# Mutating a nanobody against archaeal ribonuclease P protein component 2

The surface that this nanobody covered on archaeal ribonuclease P protein component 2 ran across helices and a short loop onto a neighbouring strand. It mixed charged glutamate and lysine side chains with nonpolar alanine, leucine and phenylalanine.

Target sequence: MKNLLPSLRESNRYVAFELISNNKIDSKEVEKGLEKEILGFFGALELAKSSFKLINFKKDKGIIKVNRKYLSKLKAALTLTNNINNKKIMIKSLATSGILKKAKSRL

Starting nanobody: QVQLVESGGGLVQPGRSLRLSCAASGYTGTINRMAWYRQAPGKQRELVASIYSAGVTYYADSVKGRFTISRDNGKNTVYLQMNSLKPEDTAVYYCNVESNEYWGQGTQVTVSS

Structure prediction before any mutation:
């Protein structure tokens, strides 16, 4: 059996999250701000290695994909991200899963 | 199948400009990250510039102010405008889509008198 060895399938993790803010922030502005903050925290080479991808973002909720080795670093980056464009925000983690469909179910 | 088609390389004199492009076909959905890498003879491949879907960019220190990365999400195409080219920019330039997943075959850029 060549496909789907557990170690190969366990390479991705999906973090469902919610952005919480008292200020109105445009969704495209949030996407750009998150990319910027996460890039700054990881650095360009490490972020590339992480396979970071922001998916299904709308109405202040979304999912971020990273490989498993970078899950802890992603969670730290989300915790430390407290502003976008000088507006106070908080990122609340809703769920973490190795399966995209399961993470989507928690939005 | 995802296919990357690179173009725009060539031989130019120092101080001149080139514009590289790379079109990705066969990809379903929005490409998150598009990037340009380069590899000079005897050296390891290095990241030159990257751009994410919301427009956030990165540039290596050696190219800041001279190179500009951009993308057209409707065409799944990434561009590298290379101004004020130096002999040190001589390399094979590779398009990369979704980090380490998809690579082009490379296009040669040679900057020489």
């Amino acid at each position: 059996m060549k496909n789907l060895l557990p170690s190969l399938r366990e390479s991705n993790r999906y973090v469902a999250f919610e952005l919480i803010s008292n200020n109105k922030i445009d969704s495209k502005e949030v996407e750009k701000g998150l990319e910027k903050e996460i890039l700054g925290f990881f650095g360009a080479l490490e972020l590339a290695k992480s396979s970071f991808k922001l998916i299904n973002f709308k109405k202040d909720k979304g999912i971020i994909k990273v490989n498993r080795k970078y899950l802890s670093k992603l969670k730290a980056a989300l915790t430390l991200t407290n502003n976008i464009n000088n507006k106070k925000i908080m990122i609340k983690s809703l769920a973490t899963s190795g399966i995209l469909k399961k993470a989507k179910s928690r939005l | 199948q995802v296919q990357l088609v690179e173009s725009g390389g060539g031989l130019v004199q120092p101080g001149r400009s080139l514009r590289l492009s790379c079109a990705a076909s066969g990809y379903t959905g929005t490409i998150n990250r598009m990037a340009w890498y380069r590899q000079a003879p005897g050296k390891q491949r290095e990241l030159v510039a990257s751009i994410y879907s919301a427009g956030v960019t990165y540039y290596a220190d050696s190219v800041k102010g001279r190179f500009t990365i951009s993308r057209d999400n409707g065409k799944n195409t990434v561009y590298l405008q290379m101004n004020s080219l130096k002999p040190e920019d001589t390399a094979v330039y590779y398009c990369n889509v979704e980090s380490n997943e998809y690579w082009g075959q490379g296009t040669q850029v040679t900057v020489s008198s």

All structures and binding effects here were model predictions, and experiments might show something different. Numbering is sequential along each chain and follows no antibody scheme.

Of the nanobody's three binding loops, CDR2 lay against target E31, K32, E35 and K36, CDR1 met target F52 and K53, and CDR3 reached target A48 and K53. Each design was compared with its parent, the best sequence up to that point.

## Design 1: D54, H58 and F98

Mutating A to D at position 54, Y to H at position 58 and E to F at position 98 was predicted to impair binding severely. In the parent, A54 had rested against target E31, K32 and E35, Y58 had covered target A44, and E98 had formed a salt bridge with target K53. The variant could not be placed reliably. An aspartate beside glutamates may have been repelled, but the other mutations could also have been responsible.

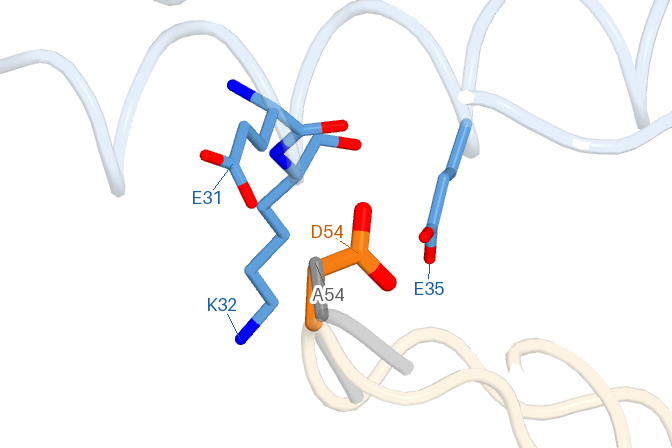
A to D at position 54 is overlaid on the parent's pose, with the old side chain gray, the new one orange and target E31, K32 and E35 blue. Each close-up shows one of several predicted models, with close polar atoms joined by dashes; the text goes by what most predictions agree on, which may be fewer bonds.

## Design 2: D52, K53 and T54

With Y to D at position 52, S to K at position 53 and A to T at position 54, the design scored far below the parent. Binder Y52 had lain against target E35, L47 and F52, while the S53 side chain and A54 backbone had hydrogen-bonded to target E35. No dependable complex emerged. Trading an aromatic ring for a small acid at a partly nonpolar site was one plausible cost.

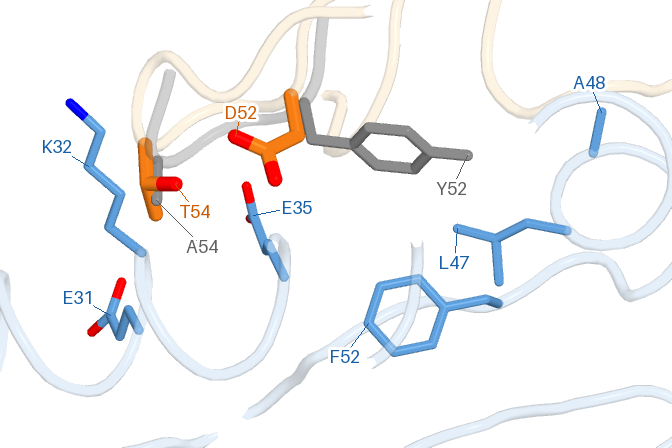
A to T at position 54 and Y to D at position 52 are overlaid on the parent's pose near target E35, L47 and F52.

## Design 3: R32, K52 and Y55

The predicted effect of N to R at position 32, Y to K at position 52 and G to Y at position 55 was strongly negative. Binder N32 had hydrogen-bonded to the backbone of target F52, and G55 had grazed target E35. The new binding geometry was uncertain, so crowding and loss of the Y52 ring remained only possible explanations.

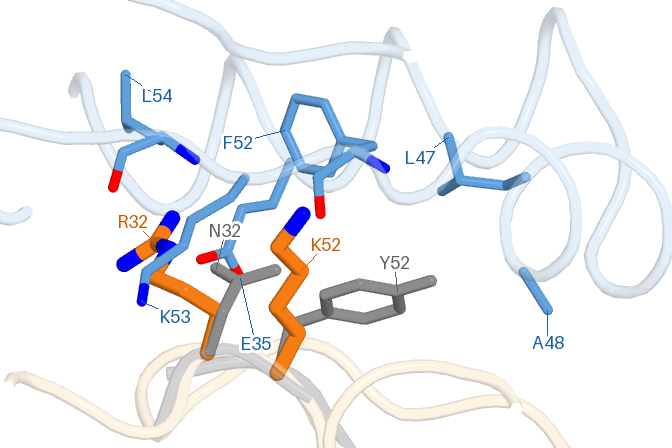
Y to K at position 52 and N to R at position 32 are overlaid on the parent's pose near target E35, L47, F52 and K53.

## Design 4: S56

Changing V to S at position 56 was predicted to weaken binding greatly. The valine had packed against target K32, E35 and K36, and the serine variant had no trustworthy placement. In this parent, the loop may have depended on that nonpolar contact.

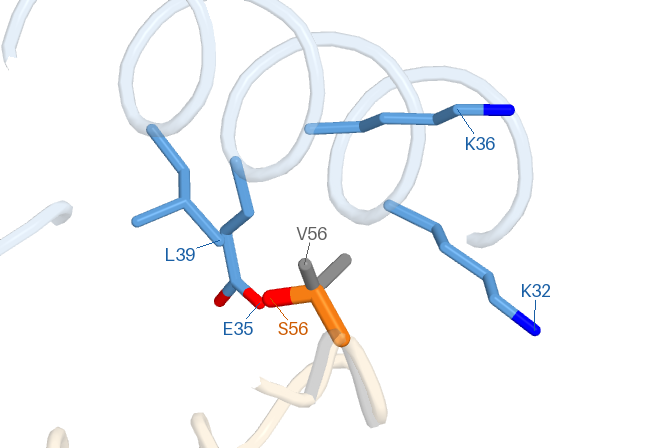
V to S at position 56 is overlaid on the parent's pose beside target K32, E35, K36 and L39.

## Design 5: R53 and F54

The pairing of S to R at position 53 with A to F at position 54 came out ahead in the prediction. Binder F54 kept the alanine's contacts and also reached target L54. R53 bonded to target E35 through its backbone, where serine had used its side chain. The V56 backbone gained a bond to the same glutamate, while binder E98 lost its salt bridge. The larger ring may have seated CDR2 more firmly, though the mutations were not separated. This design became the parent.

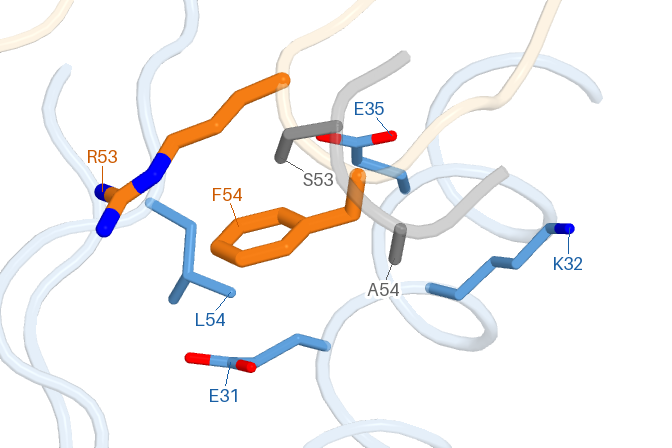
A to F at position 54 and S to R at position 53 appear with target E31, K32, E35 and L54.

## Design 6: S53, A54 and S58

Reverting R to S at position 53 and F to A at position 54, together with Y to S at position 58, scored far below the parent. The contact with target L54 and the backbone bond from binder V56 disappeared. S58 only skimmed target L39 and A44, so thinner packing at both sites probably contributed.

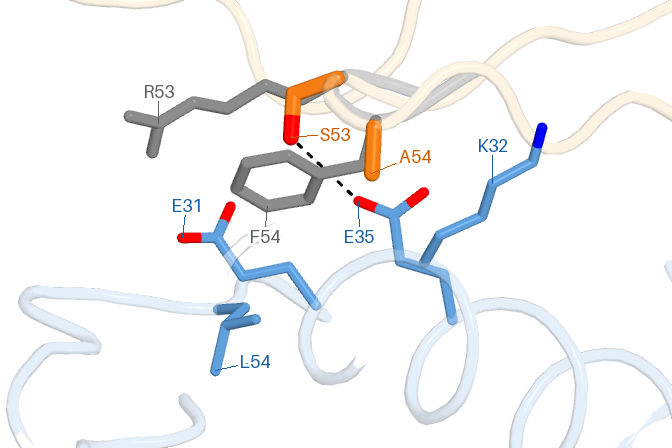
F to A at position 54 and R to S at position 53 appear with target E31, K32, E35 and L54.

## Design 7: V54

On its own, F to V at position 54 was predicted to impair binding sharply. The ring had stretched from the target helix to L54 on the target strand. The variant gave no reliable pose, but a short, branched valine seemed unlikely to span that gap.

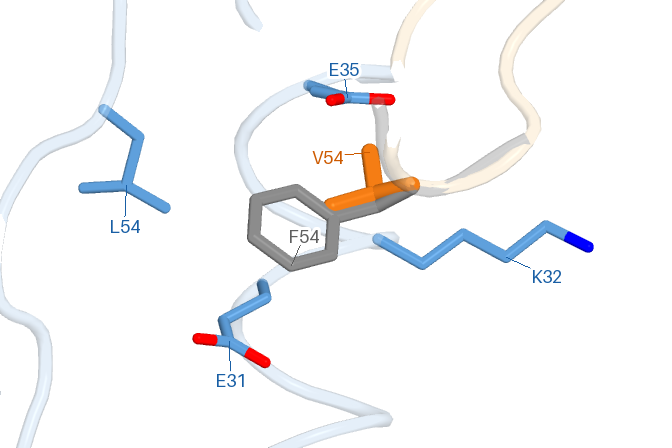
F to V at position 54 is overlaid on the parent's pose near target E31, K32, E35 and L54.

## Design 8: D29, T32 and S56

Together, G to D at position 29, N to T at position 32 and V to S at position 56 were predicted to improve binding. Binder D29 brushed target K53, where glycine had made no steady contact. T32 packed against target F52 and K53 and hydrogen-bonded to the lysine, replacing asparagine's bond to the target backbone. S56 bonded to target E35 through both backbone and side chain, and also to the backbone of target K36. The binder's G55 backbone joined the bonds around E35.

The same serine had scored far below its parent in design 4. Binder R53 and F54 may now have positioned the loop to use a hydroxyl, or the CDR1 mutations may have outweighed its cost. All three mutations were carried forward.

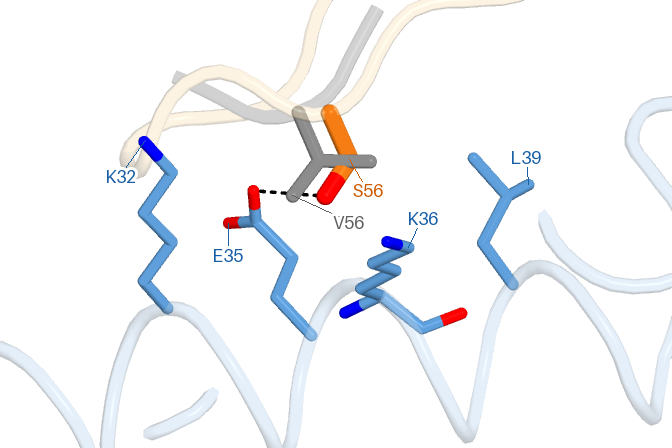
V to S at position 56 is shown beside target K32, E35, K36 and L39.

## Design 9: S54

The mutation F to S at position 54 came out far behind in the prediction. It removed the ring that had covered target E31, K32, E35 and L54, and left the pose unresolved. As with valine, a smaller side chain apparently could not stand in for phenylalanine.

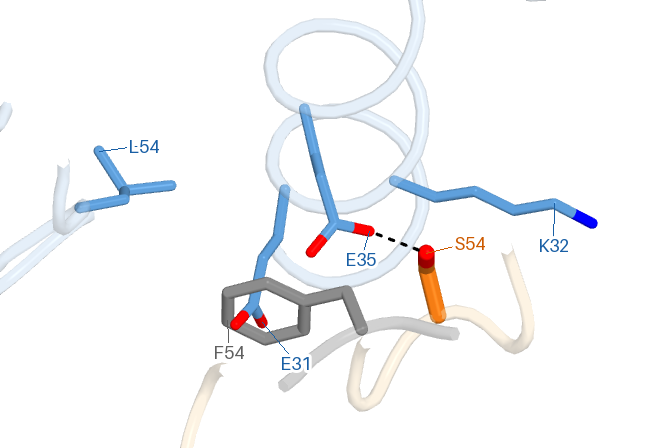
F to S at position 54 is shown with target E31, K32, E35 and L54.

## Design 10: L53, N56 and R57

Combining R to L at position 53, S to N at position 56 and T to R at position 57 had a large negative predicted effect. Binder L53 kept the backbone bond to target E35, and R57, like threonine, hardly met target L39. N56 still bonded to E35 by its side chain and reached the backbone of target K32. However, binder positions 55 and 56 lost their backbone bonds to E35, and T32 lost its bond to target K53. The longer asparagine may have displaced the loop.

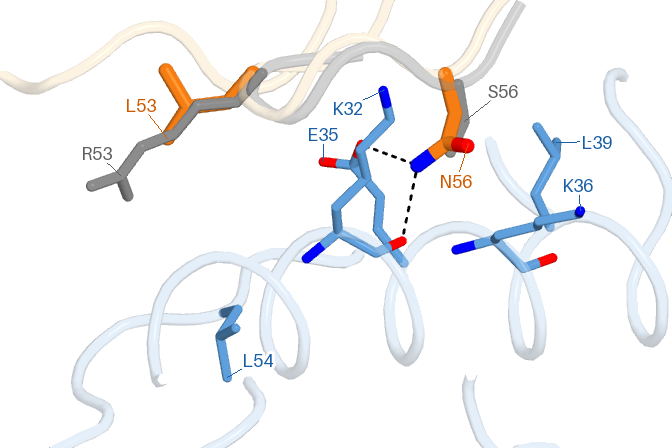
S to N at position 56 and R to L at position 53 appear with target K32, E35, K36 and L54.

## Design 11: N50 and Y55

Mutating S to N at position 50 and G to Y at position 55 was predicted to weaken binding substantially. Position 50 stayed marginal, while Y55 lost glycine's backbone bond to target E35. Binder Y52 slipped off target F52, F54 left target L54, and T32 lost its bond to target K53. New salt bridges, from R53 to target E31 and from E101 to target K65, did not compensate. Glycine may have allowed a turn that tyrosine disfavored.

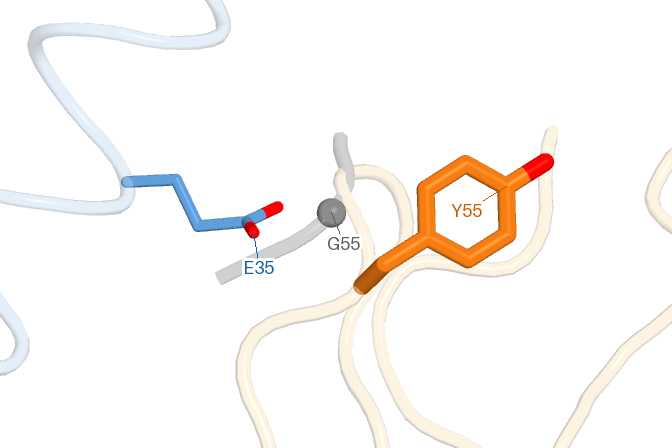
G to Y at position 55 is shown beside target E35.

## Design 12: L100

With N to L at position 100, the design scored above the parent. This CDR3 asparagine had made no lasting target contact, and leucine only lightly touched target A48 and K49. Such faint contacts did not clearly explain the gain. The leucine was kept in the new parent.

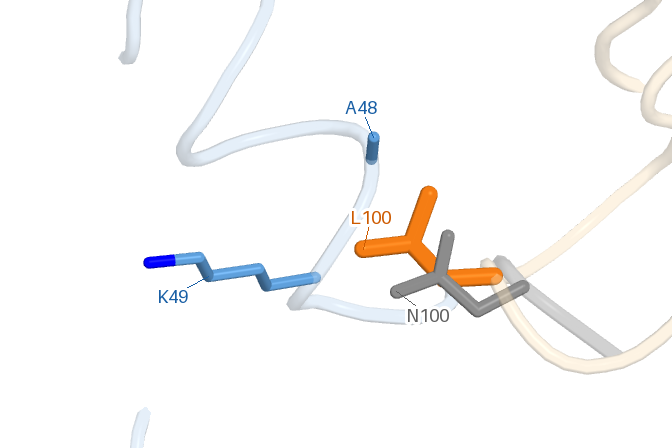
N to L at position 100 is shown with target A48 and K49.

## Design 13: N32, S53 and A54

Reverting T to N at position 32, R to S at position 53 and F to A at position 54 came out behind in the prediction. Binder N32 bonded to the backbone of target F52 in place of target K53, and A54 fell short of target E31 and L54. Binder Y52 lost its packing against target L39, and S56 its bond to target K36. The backbone bonds to E35 survived, perhaps limiting the damage.

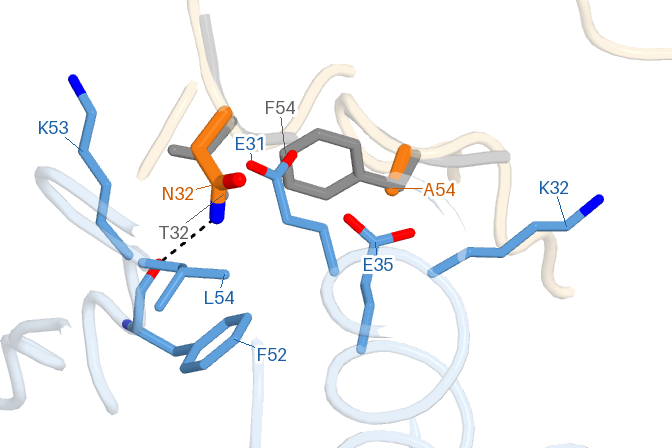
F to A at position 54 and T to N at position 32 appear with target E31, E35, F52, K53 and L54.

## Design 14: A50, F52 and M56

The predicted effect of S to A at position 50, Y to F at position 52 and S to M at position 56 was heavily negative. The nanobody shifted on the target, with A50 still peripheral. Binder F52 kept only target L39 and L47 of the tyrosine's partners, and M56 leaned on target L39 without serine's hydrogen bonds. Binder R53 and F54 lost their backbone bonds to target E35, although R53 gained a salt bridge to target E31. Removing the hydroxyls may have unseated CDR2.

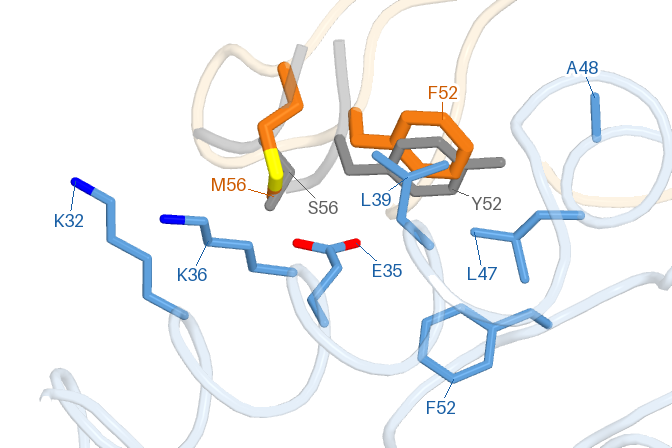
Y to F at position 52 and S to M at position 56 appear with target E35, K36, L39, L47 and F52.

## Design 15: I33, T56 and R58

The design with R to I at position 33, S to T at position 56 and Y to R at position 58 scored far below the parent. Binder R33 and Y58 had covered target A48 and A44, respectively. Threonine retained a hydroxyl but added a methyl group near target E35. Without a credible pose, lost packing could not be distinguished from crowding.

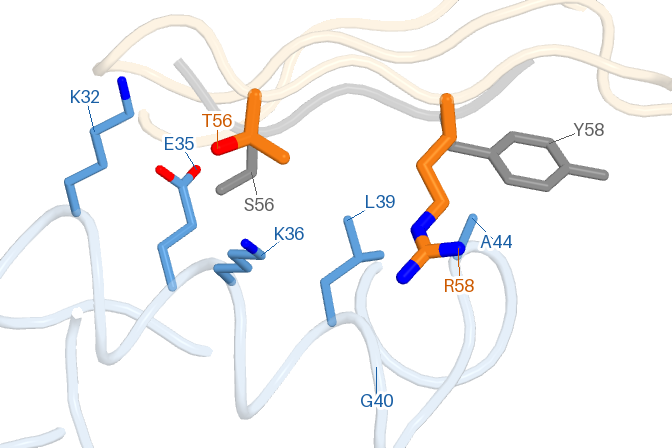
S to T at position 56 and Y to R at position 58 appear with target E35, K36, L39 and A44.

## Design 16: S53 and P100

Changing R to S at position 53 and L to P at position 100 was predicted to impair binding greatly. R53 had contacted target E35 through its backbone, and L100 had grazed target A48 and K49. No convincing complex was obtained. Proline restricts the backbone and may have distorted CDR3, but its effect was not isolated.

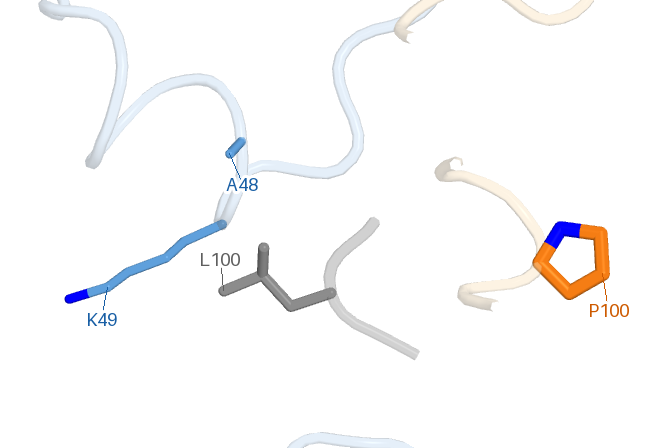
L to P at position 100 is overlaid on the parent's pose near target A48 and K49.

## The resulting nanobody

Design 12 was the best overall and scored far above the start, with a confidently predicted interface. It carried the new residues D29, T32, R53, F54, S56 and L100.

Final sequence: QVQLVESGGGLVQPGRSLRLSCAASGYTDTITRMAWYRQAPGKQRELVASIYRFGSTYYADSVKGRFTISRDNGKNTVYLQMNSLKPEDTAVYYCNVESLEYWGQGTQVTVSS

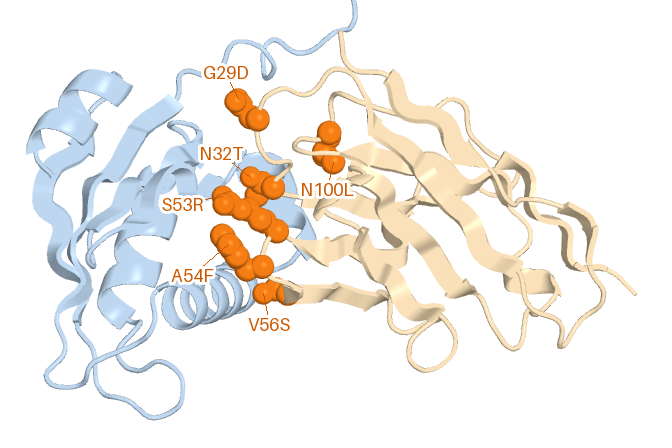
The whole final complex shows the target in pale blue and the binder in pale orange, with side chains that differ from the start as orange spheres.

## What this target wants from a binder

The predictions favored a CDR2 that surrounded target E35 with backbone hydrogen bonds from binder positions 53 to 56. The clearest side-chain preference was a large aromatic at position 54, reaching target L54. The best design also had glycine at 55 and a small hydroxyl at 56, although that serine came out ahead only alongside other mutations.

Around this core, the favored interface placed binder Y52 against target E35, L39, L47 and F52. Binder Y58 and framework L47 covered the area around target A44, R33 met target A48, and T32 and the T30 backbone bonded to target K53. Leucine was preferred to asparagine at binder position 100, while the separate contributions of D29, T32 and R53 remained unknown.

The predictions argued against shrinking binder F54. With less certainty, because the mutations came in groups, they also disfavored replacing Y52 or Y58, enlarging G55 or S56, and putting proline at 100. New salt bridges did not make up for a loosened hold on target E35.